# Shaping a nanobody interface against GEO02512p1

The target is GEO02512p1, from the melanogaster group, in a sequence that may cover only one domain: MANQSKTIWLLSSNLPKLRCHVRTDQPLAALLRQKYAQAFGVATESLILAFDGEKIQEEDTFDSLAMEDNDIVDVVEEC

The starting binder is a nanobody: EVQLVESGGGLVQAGGSLRLSCAASGFTSGIYDDYWYRQAPGKQRVVVASISSGGSTYYSNSVKGRFTISRDNAKNTVYLQMNSLKPEDTAVYYCARLVDEDDDSVLHWGQGTQVTVSS

Residues are numbered sequentially along each chain, not by an antibody scheme. All structures and binding effects described here are computed, and none is measured.

The site spans target strands carrying R19, H21 and R23, a helix carrying K35, A39 and F40, and a loop containing L15 and P16. The nanobody engages it through three binding loops, CDR1 to CDR3, and its framework. Binder D33 and D100 form salt bridges with target R19, and binder D104 forms one with target K35. Framework residues Y37 and V47 meet the helix. Each design below adds mutations to the best design so far.

## The strand face and the neighboring loop

Design 1 combines D33Q in CDR1 with D103T in CDR3, and predicted affinity decreases sharply. Before the change, D33 pairs with target R19 and D103 rests against target R23. Removing negative charge beside two arginines is a plausible cost, although the variant has no reliable modelled pose to confirm it. The starting design is retained.

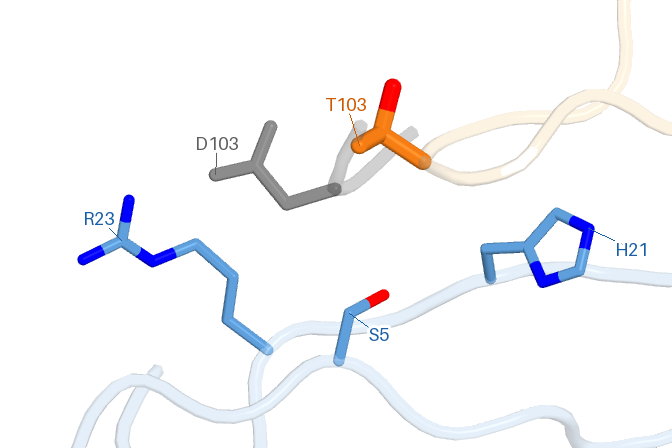
Binder D103T is shown near target S5, H21 and R23, with the old side chain gray, the new one orange and target residues blue. Only one of the repeated predictions is pictured each time, with dashes for its possible hydrogen bonds; the discussion ignores those that don't recur across predictions.

Design 2 introduces I31W in CDR1 and Y58W in CDR2, and the calculation strongly favors it. Position 31 keeps its backbone hydrogen bond to target R19. W58 gives up the tyrosine's hydrogen bond to the backbone of target N14 but still lies against target L15 and P16, a nonpolar patch that its larger ring may cover better. Elsewhere, binder Y35 gains contact with target F40, and binder D103 a hydrogen bond to target S5. Neither mutation can be credited alone, and both carry forward in the best design so far.

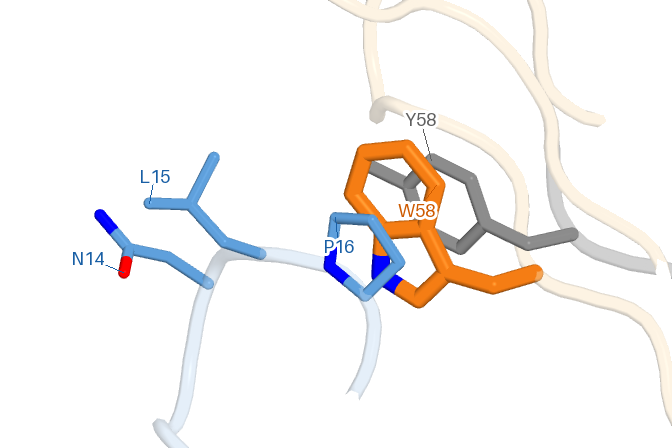
Binder Y58W is shown beside target N14, L15 and P16.

With the CDR3 mutations D102T and D103I, design 3 decreases predicted affinity. Position 102 loses its backbone hydrogen bond to target H21. I103 lies against target S5, H21, V22 and R23 and makes a backbone hydrogen bond to target K35, but lacks the aspartate's hydrogen bond to S5 and salt bridge to R23. Neighboring binder D104 also loses its salt bridge. The added packing apparently does not repay these polar losses.

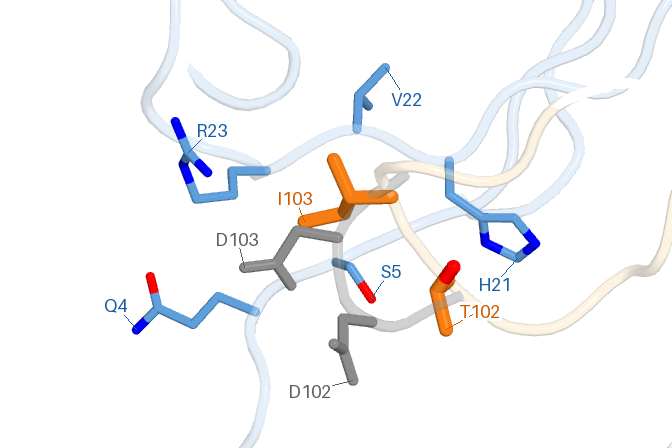
Binder D103I and D102T are shown with target S5, H21, V22 and R23.

Design 4, carrying L98G and S105T in CDR3, is strongly disfavored. L98 normally sits against target R19, while S105 hydrogen-bonds to target H21 and K35. The variant cannot be placed with confidence. Glycine removes a packing surface and threonine adds a branch close to the backbone, so either could disturb the loop.

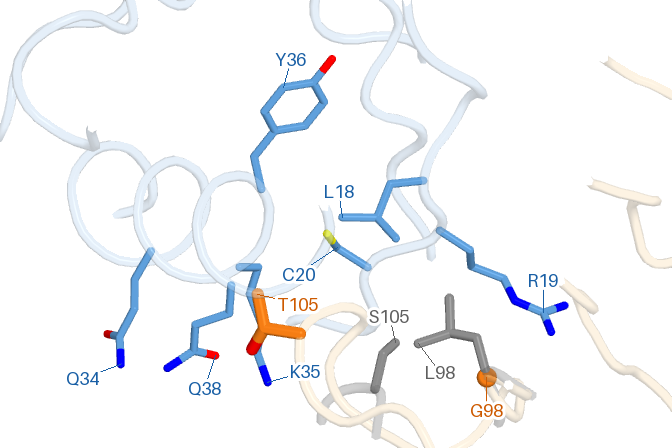
Binder S105T and L98G are laid onto the earlier pose near target L18, R19, C20 and K35.

Design 5 makes D33E and D100L, and predicted affinity decreases greatly. Both aspartates form salt bridges with target R19, and no dependable pose emerges without them. Glutamate keeps the charge but holds it farther out, while leucine removes it, so geometry as well as charge may matter.

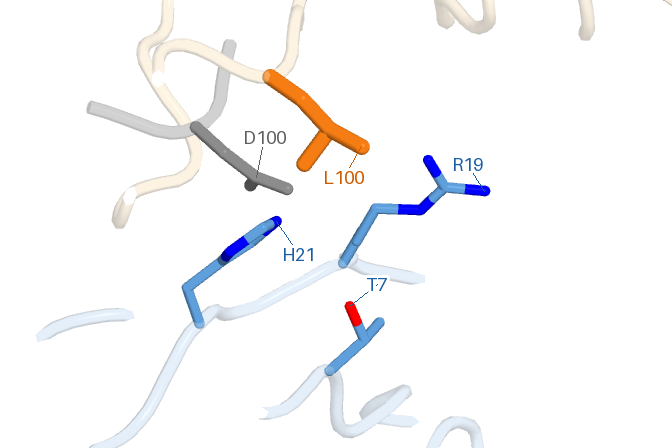
Binder D100L is shown with target T7, R19 and H21.

## The target segment from P16 to R19

Y35Q in CDR1 and W58R give design 6, which the calculation strongly disfavors. Binder Y35 contacts target P16 and F40 and hydrogen-bonds to the backbone of target K17, while W58 covers target L15 and P16. The new contacts are uncertain, but flexible polar chains probably replace rings poorly on this nonpolar surface.

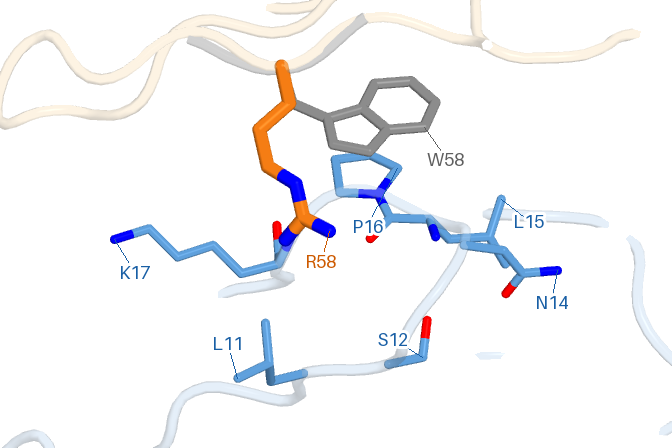
Binder W58R is laid onto the earlier pose beside target N14, L15, P16 and K17.

Design 7 pairs Y35W with S50F in CDR2, for a large decrease in predicted affinity. Both original residues touch target P16, and the variant has no trustworthy pose. Enlarging them together may crowd the proline, and tryptophan also lacks the tyrosine hydroxyl.

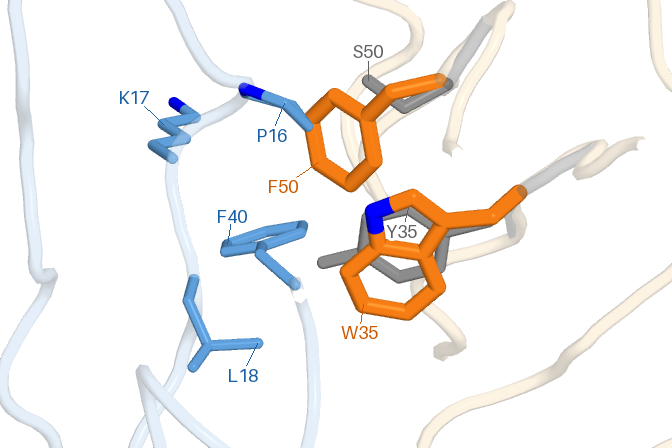
Binder Y35W and S50F are laid onto the earlier pose near target P16, K17, L18 and F40.

In design 8, Y32F in CDR1 and L98Y are strongly disfavored. Y32 only grazes target R19, whereas L98 sits against it. No reliable complex is predicted, but a bulky ring at the more engaged position 98 seems the likelier difficulty.

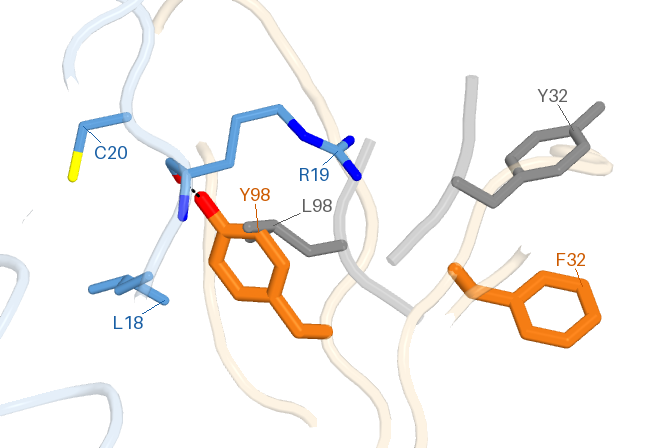
Binder L98Y and Y32F are shown with target L18, R19 and C20.

Design 9 carries D33S and L98I, and predicted affinity decreases. S33 makes no lasting target contact, giving up the salt bridge to target R19 and the packing against target W9. I98 contacts target L18 in place of R19. Binder W31 picks up contacts with target W9 and R19, apparently too little to compensate.

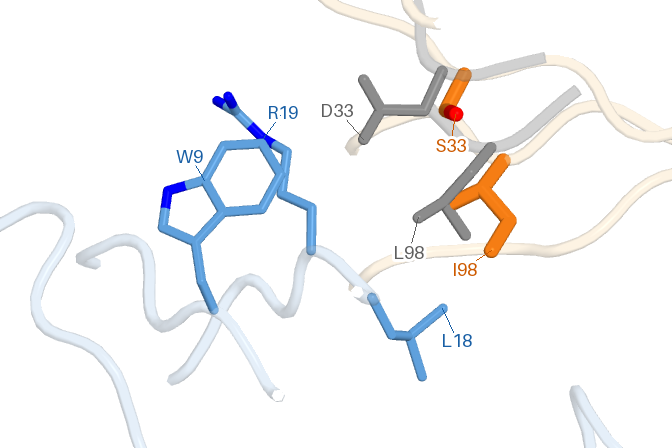
Binder L98I and D33S are shown with target W9, L18 and R19.

Design 10 joins S52K in CDR2 to L98F and is heavily disfavored. S52 lies just within reach of target K17, so lysine could introduce repulsion, while phenylalanine may not fit where leucine meets target R19. Without a confident placement, both explanations remain tentative.

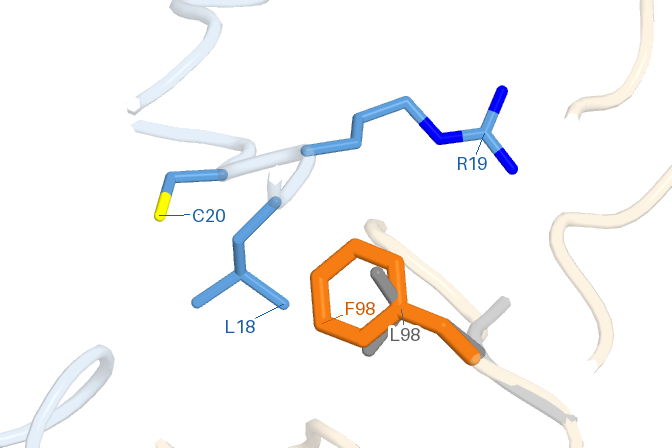
Binder L98F is laid onto the earlier pose beside target L18, R19 and C20.

## The helix side and the CDR2 surface

Design 11 tests Y32F with D104Y in CDR3, and predicted affinity decreases. F32 loses an already marginal contact with target R19. Y104 only brushes target H21 and K35, where aspartate forms a salt bridge to K35. Losing that charge pair is the more obvious cost, although binder D33 also loses contact with target W9.

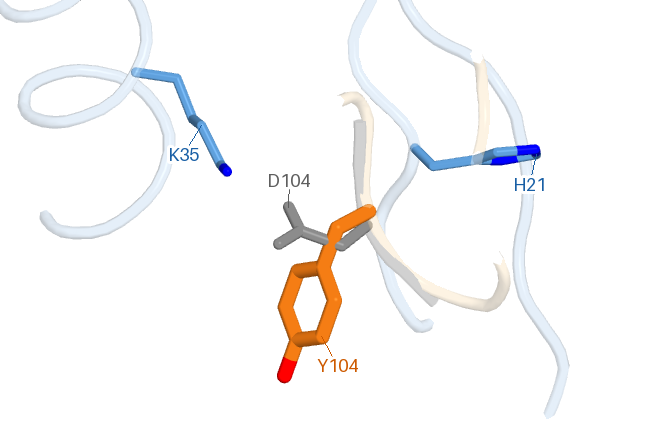
Binder D104Y is shown with target H21 and K35.

S50F and S105M, in design 12, leave predicted affinity essentially unchanged. F50 keeps contact with target P16 and adds K17. M105 trades a hydrogen bond to the backbone of target H21 for packing along target R19, C20 and H21. Binder D100 exchanges its salt bridge to target R19 for a hydrogen bond to target H21. Gains and losses may cancel, and design 2 remains the best design so far. The tolerance of F50 here suggests that design 7 suffers from Y35W or from the combination.

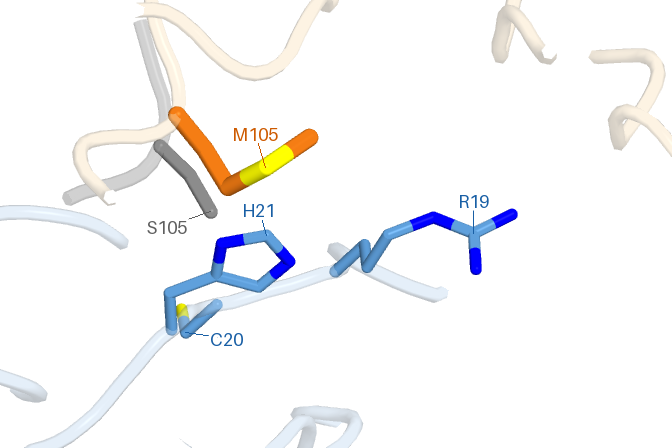
Binder S105M is shown with target R19, C20 and H21.

Design 13 introduces S52Y together with L107F in CDR3, and predicted affinity increases. The old side chains scarcely reach target K17 and A39, respectively. Y52 now lies against target W9 and K17 and hydrogen-bonds to the K17 backbone, while F107 contacts target L18 and A39. Both rings appear to fill underused space, though their contributions cannot be separated. Binder W31 gains packing against target R19, and binder D100 swaps its salt bridge to that arginine for a hydrogen bond to target H21. Both mutations join W31 and W58 in the best design so far.

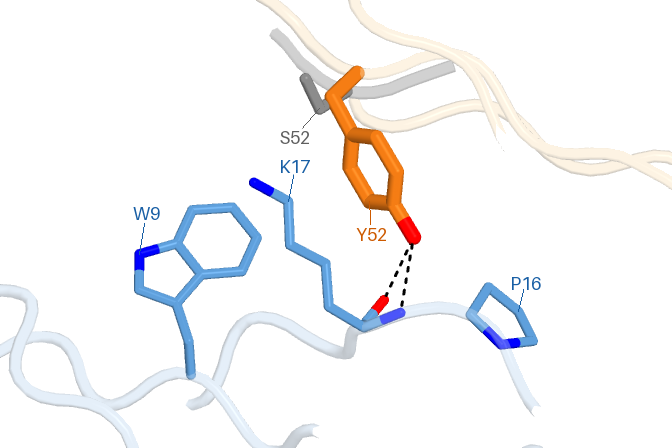
Binder S52Y is shown with target W9, P16 and K17.

## The strand surface from target W9 to R23

Design 14, with D100H and D103L, is disfavored by the calculation. H100 preserves the hydrogen bond and packing with target H21. L103 makes only glancing contacts, whereas aspartate touches target S5 and pairs with target R23. A new hydrogen bond from binder S53 to target R19 does not appear to offset this loss.

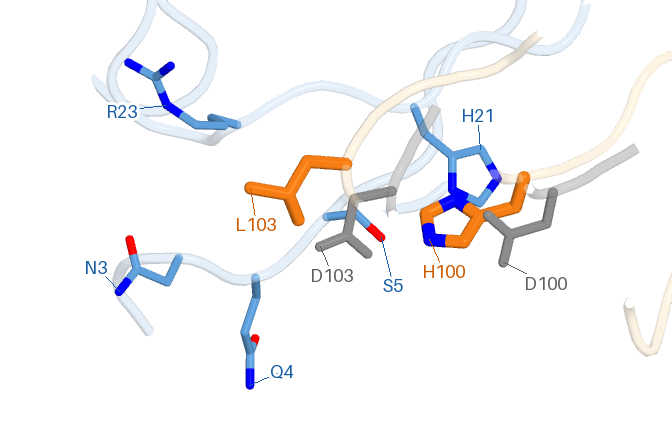
Binder D103L and D100H are shown with target S5, H21 and R23.

D33W and Y52E in design 15 decrease predicted affinity steeply, and the binding geometry becomes uncertain. The mutations remove the acid paired with target R19 and the ring lying on target W9 and K17. Any attraction between the new glutamate and that lysine seems insufficient.

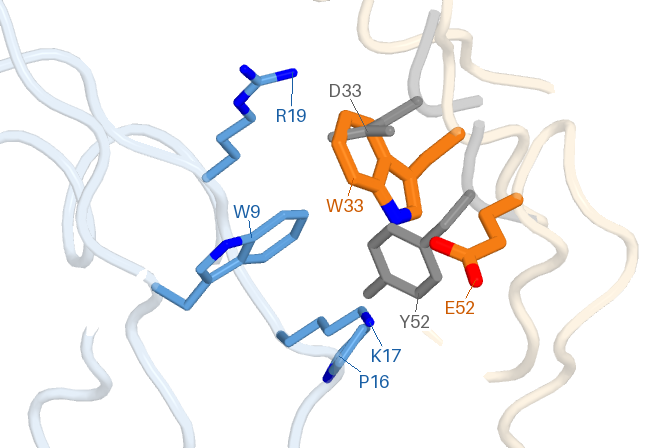
Binder Y52E and D33W are shown with target W9, P16, K17 and R19.

Design 16 combines Y52R with D104G and is strongly disfavored. R52 only skims target W9 and K17, losing the tyrosine's packing and hydrogen bond, and G104 cannot pair with target K35. Binder D33 also loses its salt bridge to target R19, although binder D100 regains one. Weakening separate parts of the interface together may explain the size of the effect.

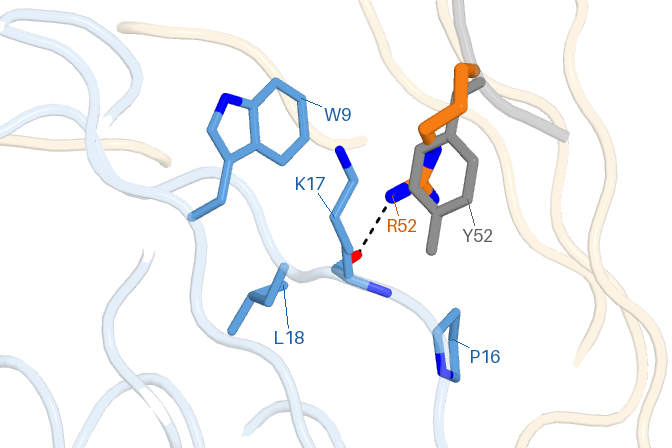
Binder Y52R is shown with target W9, P16, K17 and L18.

For design 17, W31Y and D33F bring a large decrease in predicted affinity. W31 ordinarily rests on target R19 and H21, while D33 balances the arginine's charge. The variant yields no convincing pose, but phenylalanine cannot supply that salt bridge.

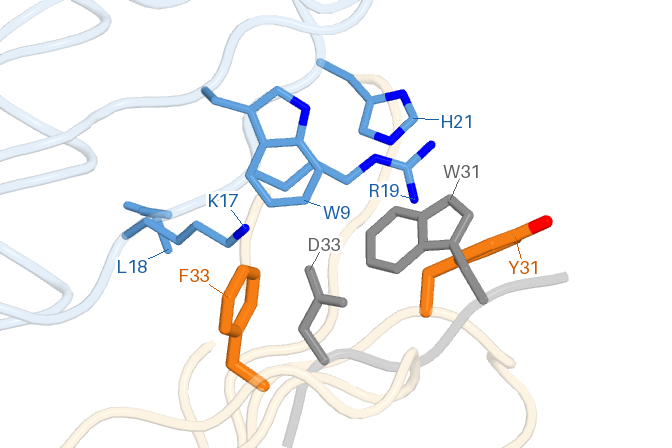
Binder D33F and W31Y are shown with target W9, R19 and H21.

Design 18 makes Y52S and L98P, which the calculation strongly disfavors, leaving the pose unresolved. Serine removes the ring from target W9 and K17, yet design 2 adopts a pose with serine there. Suspicion therefore falls on proline, which replaces the leucine against target R19 and restricts the CDR3 backbone.

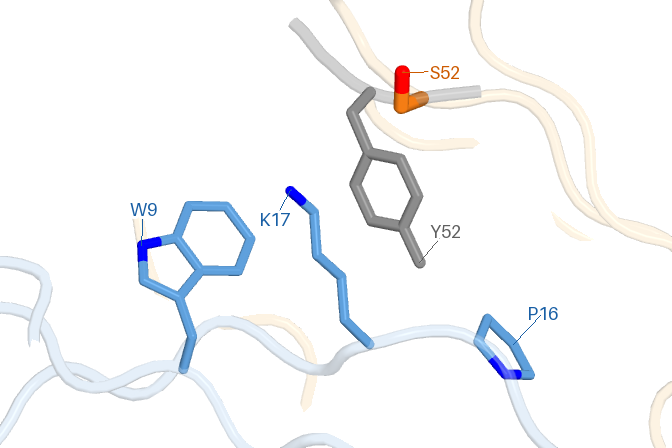
Binder Y52S is shown with target W9, P16 and K17.

In design 19, W31M and D100Y decrease predicted affinity. M31 hardly reaches target R19, where tryptophan covers both R19 and H21. Y100 contacts both target residues and hydrogen-bonds to R19, and binder D102 gains backbone hydrogen bonds to target S5 and H21. With gains as well as losses, the contacts do not clearly explain the result.

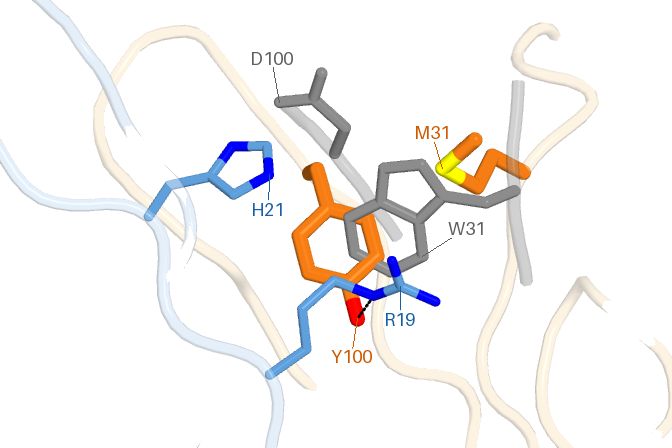
Binder D100Y and W31M are shown with target R19 and H21.

## The interface as a whole

Design 13 is the best overall. It carries I31W, S52Y, Y58W and L107F, has a confidently modelled interface, and far exceeds the start in predicted affinity.

Its sequence is: EVQLVESGGGLVQAGGSLRLSCAASGFTSGWYDDYWYRQAPGKQRVVVASIYSGGSTWYSNSVKGRFTISRDNAKNTVYLQMNSLKPEDTAVYYCARLVDEDDDSVFHWGQGTQVTVSS

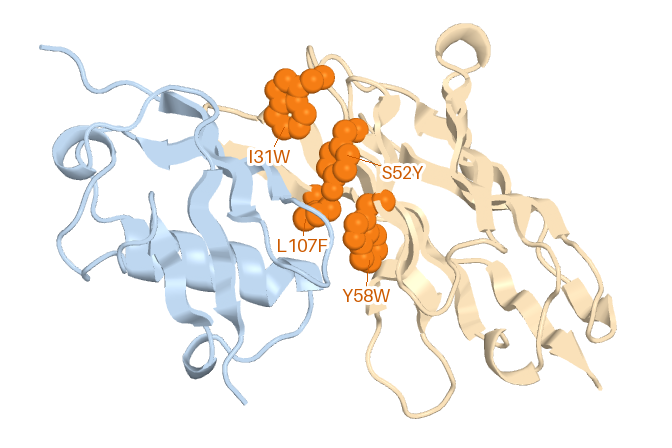
The final complex is shown with the target pale blue, the binder pale orange and side chains that differ from the start as orange spheres.

The predictions favor a binder that meets this target's basic residues with aspartates: D33 for target R19, D103 for target R23 and D104 for target K35. Binder D100 adds a hydrogen bond to target H21. Around these polar contacts, they favor aromatic packing, with W31 on target R19 and H21, Y35 on target P16, Y52 on target W9 and K17, W58 on target L15 and P16, and F107 on target L18 and A39. Both tyrosines also hydrogen-bond to the backbone of target K17. At binder position 98, designs with leucine are favored over those with glycine, proline, isoleucine or an aromatic ring, while positions 50 and 105 show some latitude.

Because the mutations come in pairs, these individual preferences are inferences. Taken together, the predictions favor adding rings where a side chain falls short of the target or can cover a nonpolar patch. They disfavor trading salt bridges for hydrophobic bulk, putting charges at binder positions 52 and 58, and reshaping binder Y35 or L98.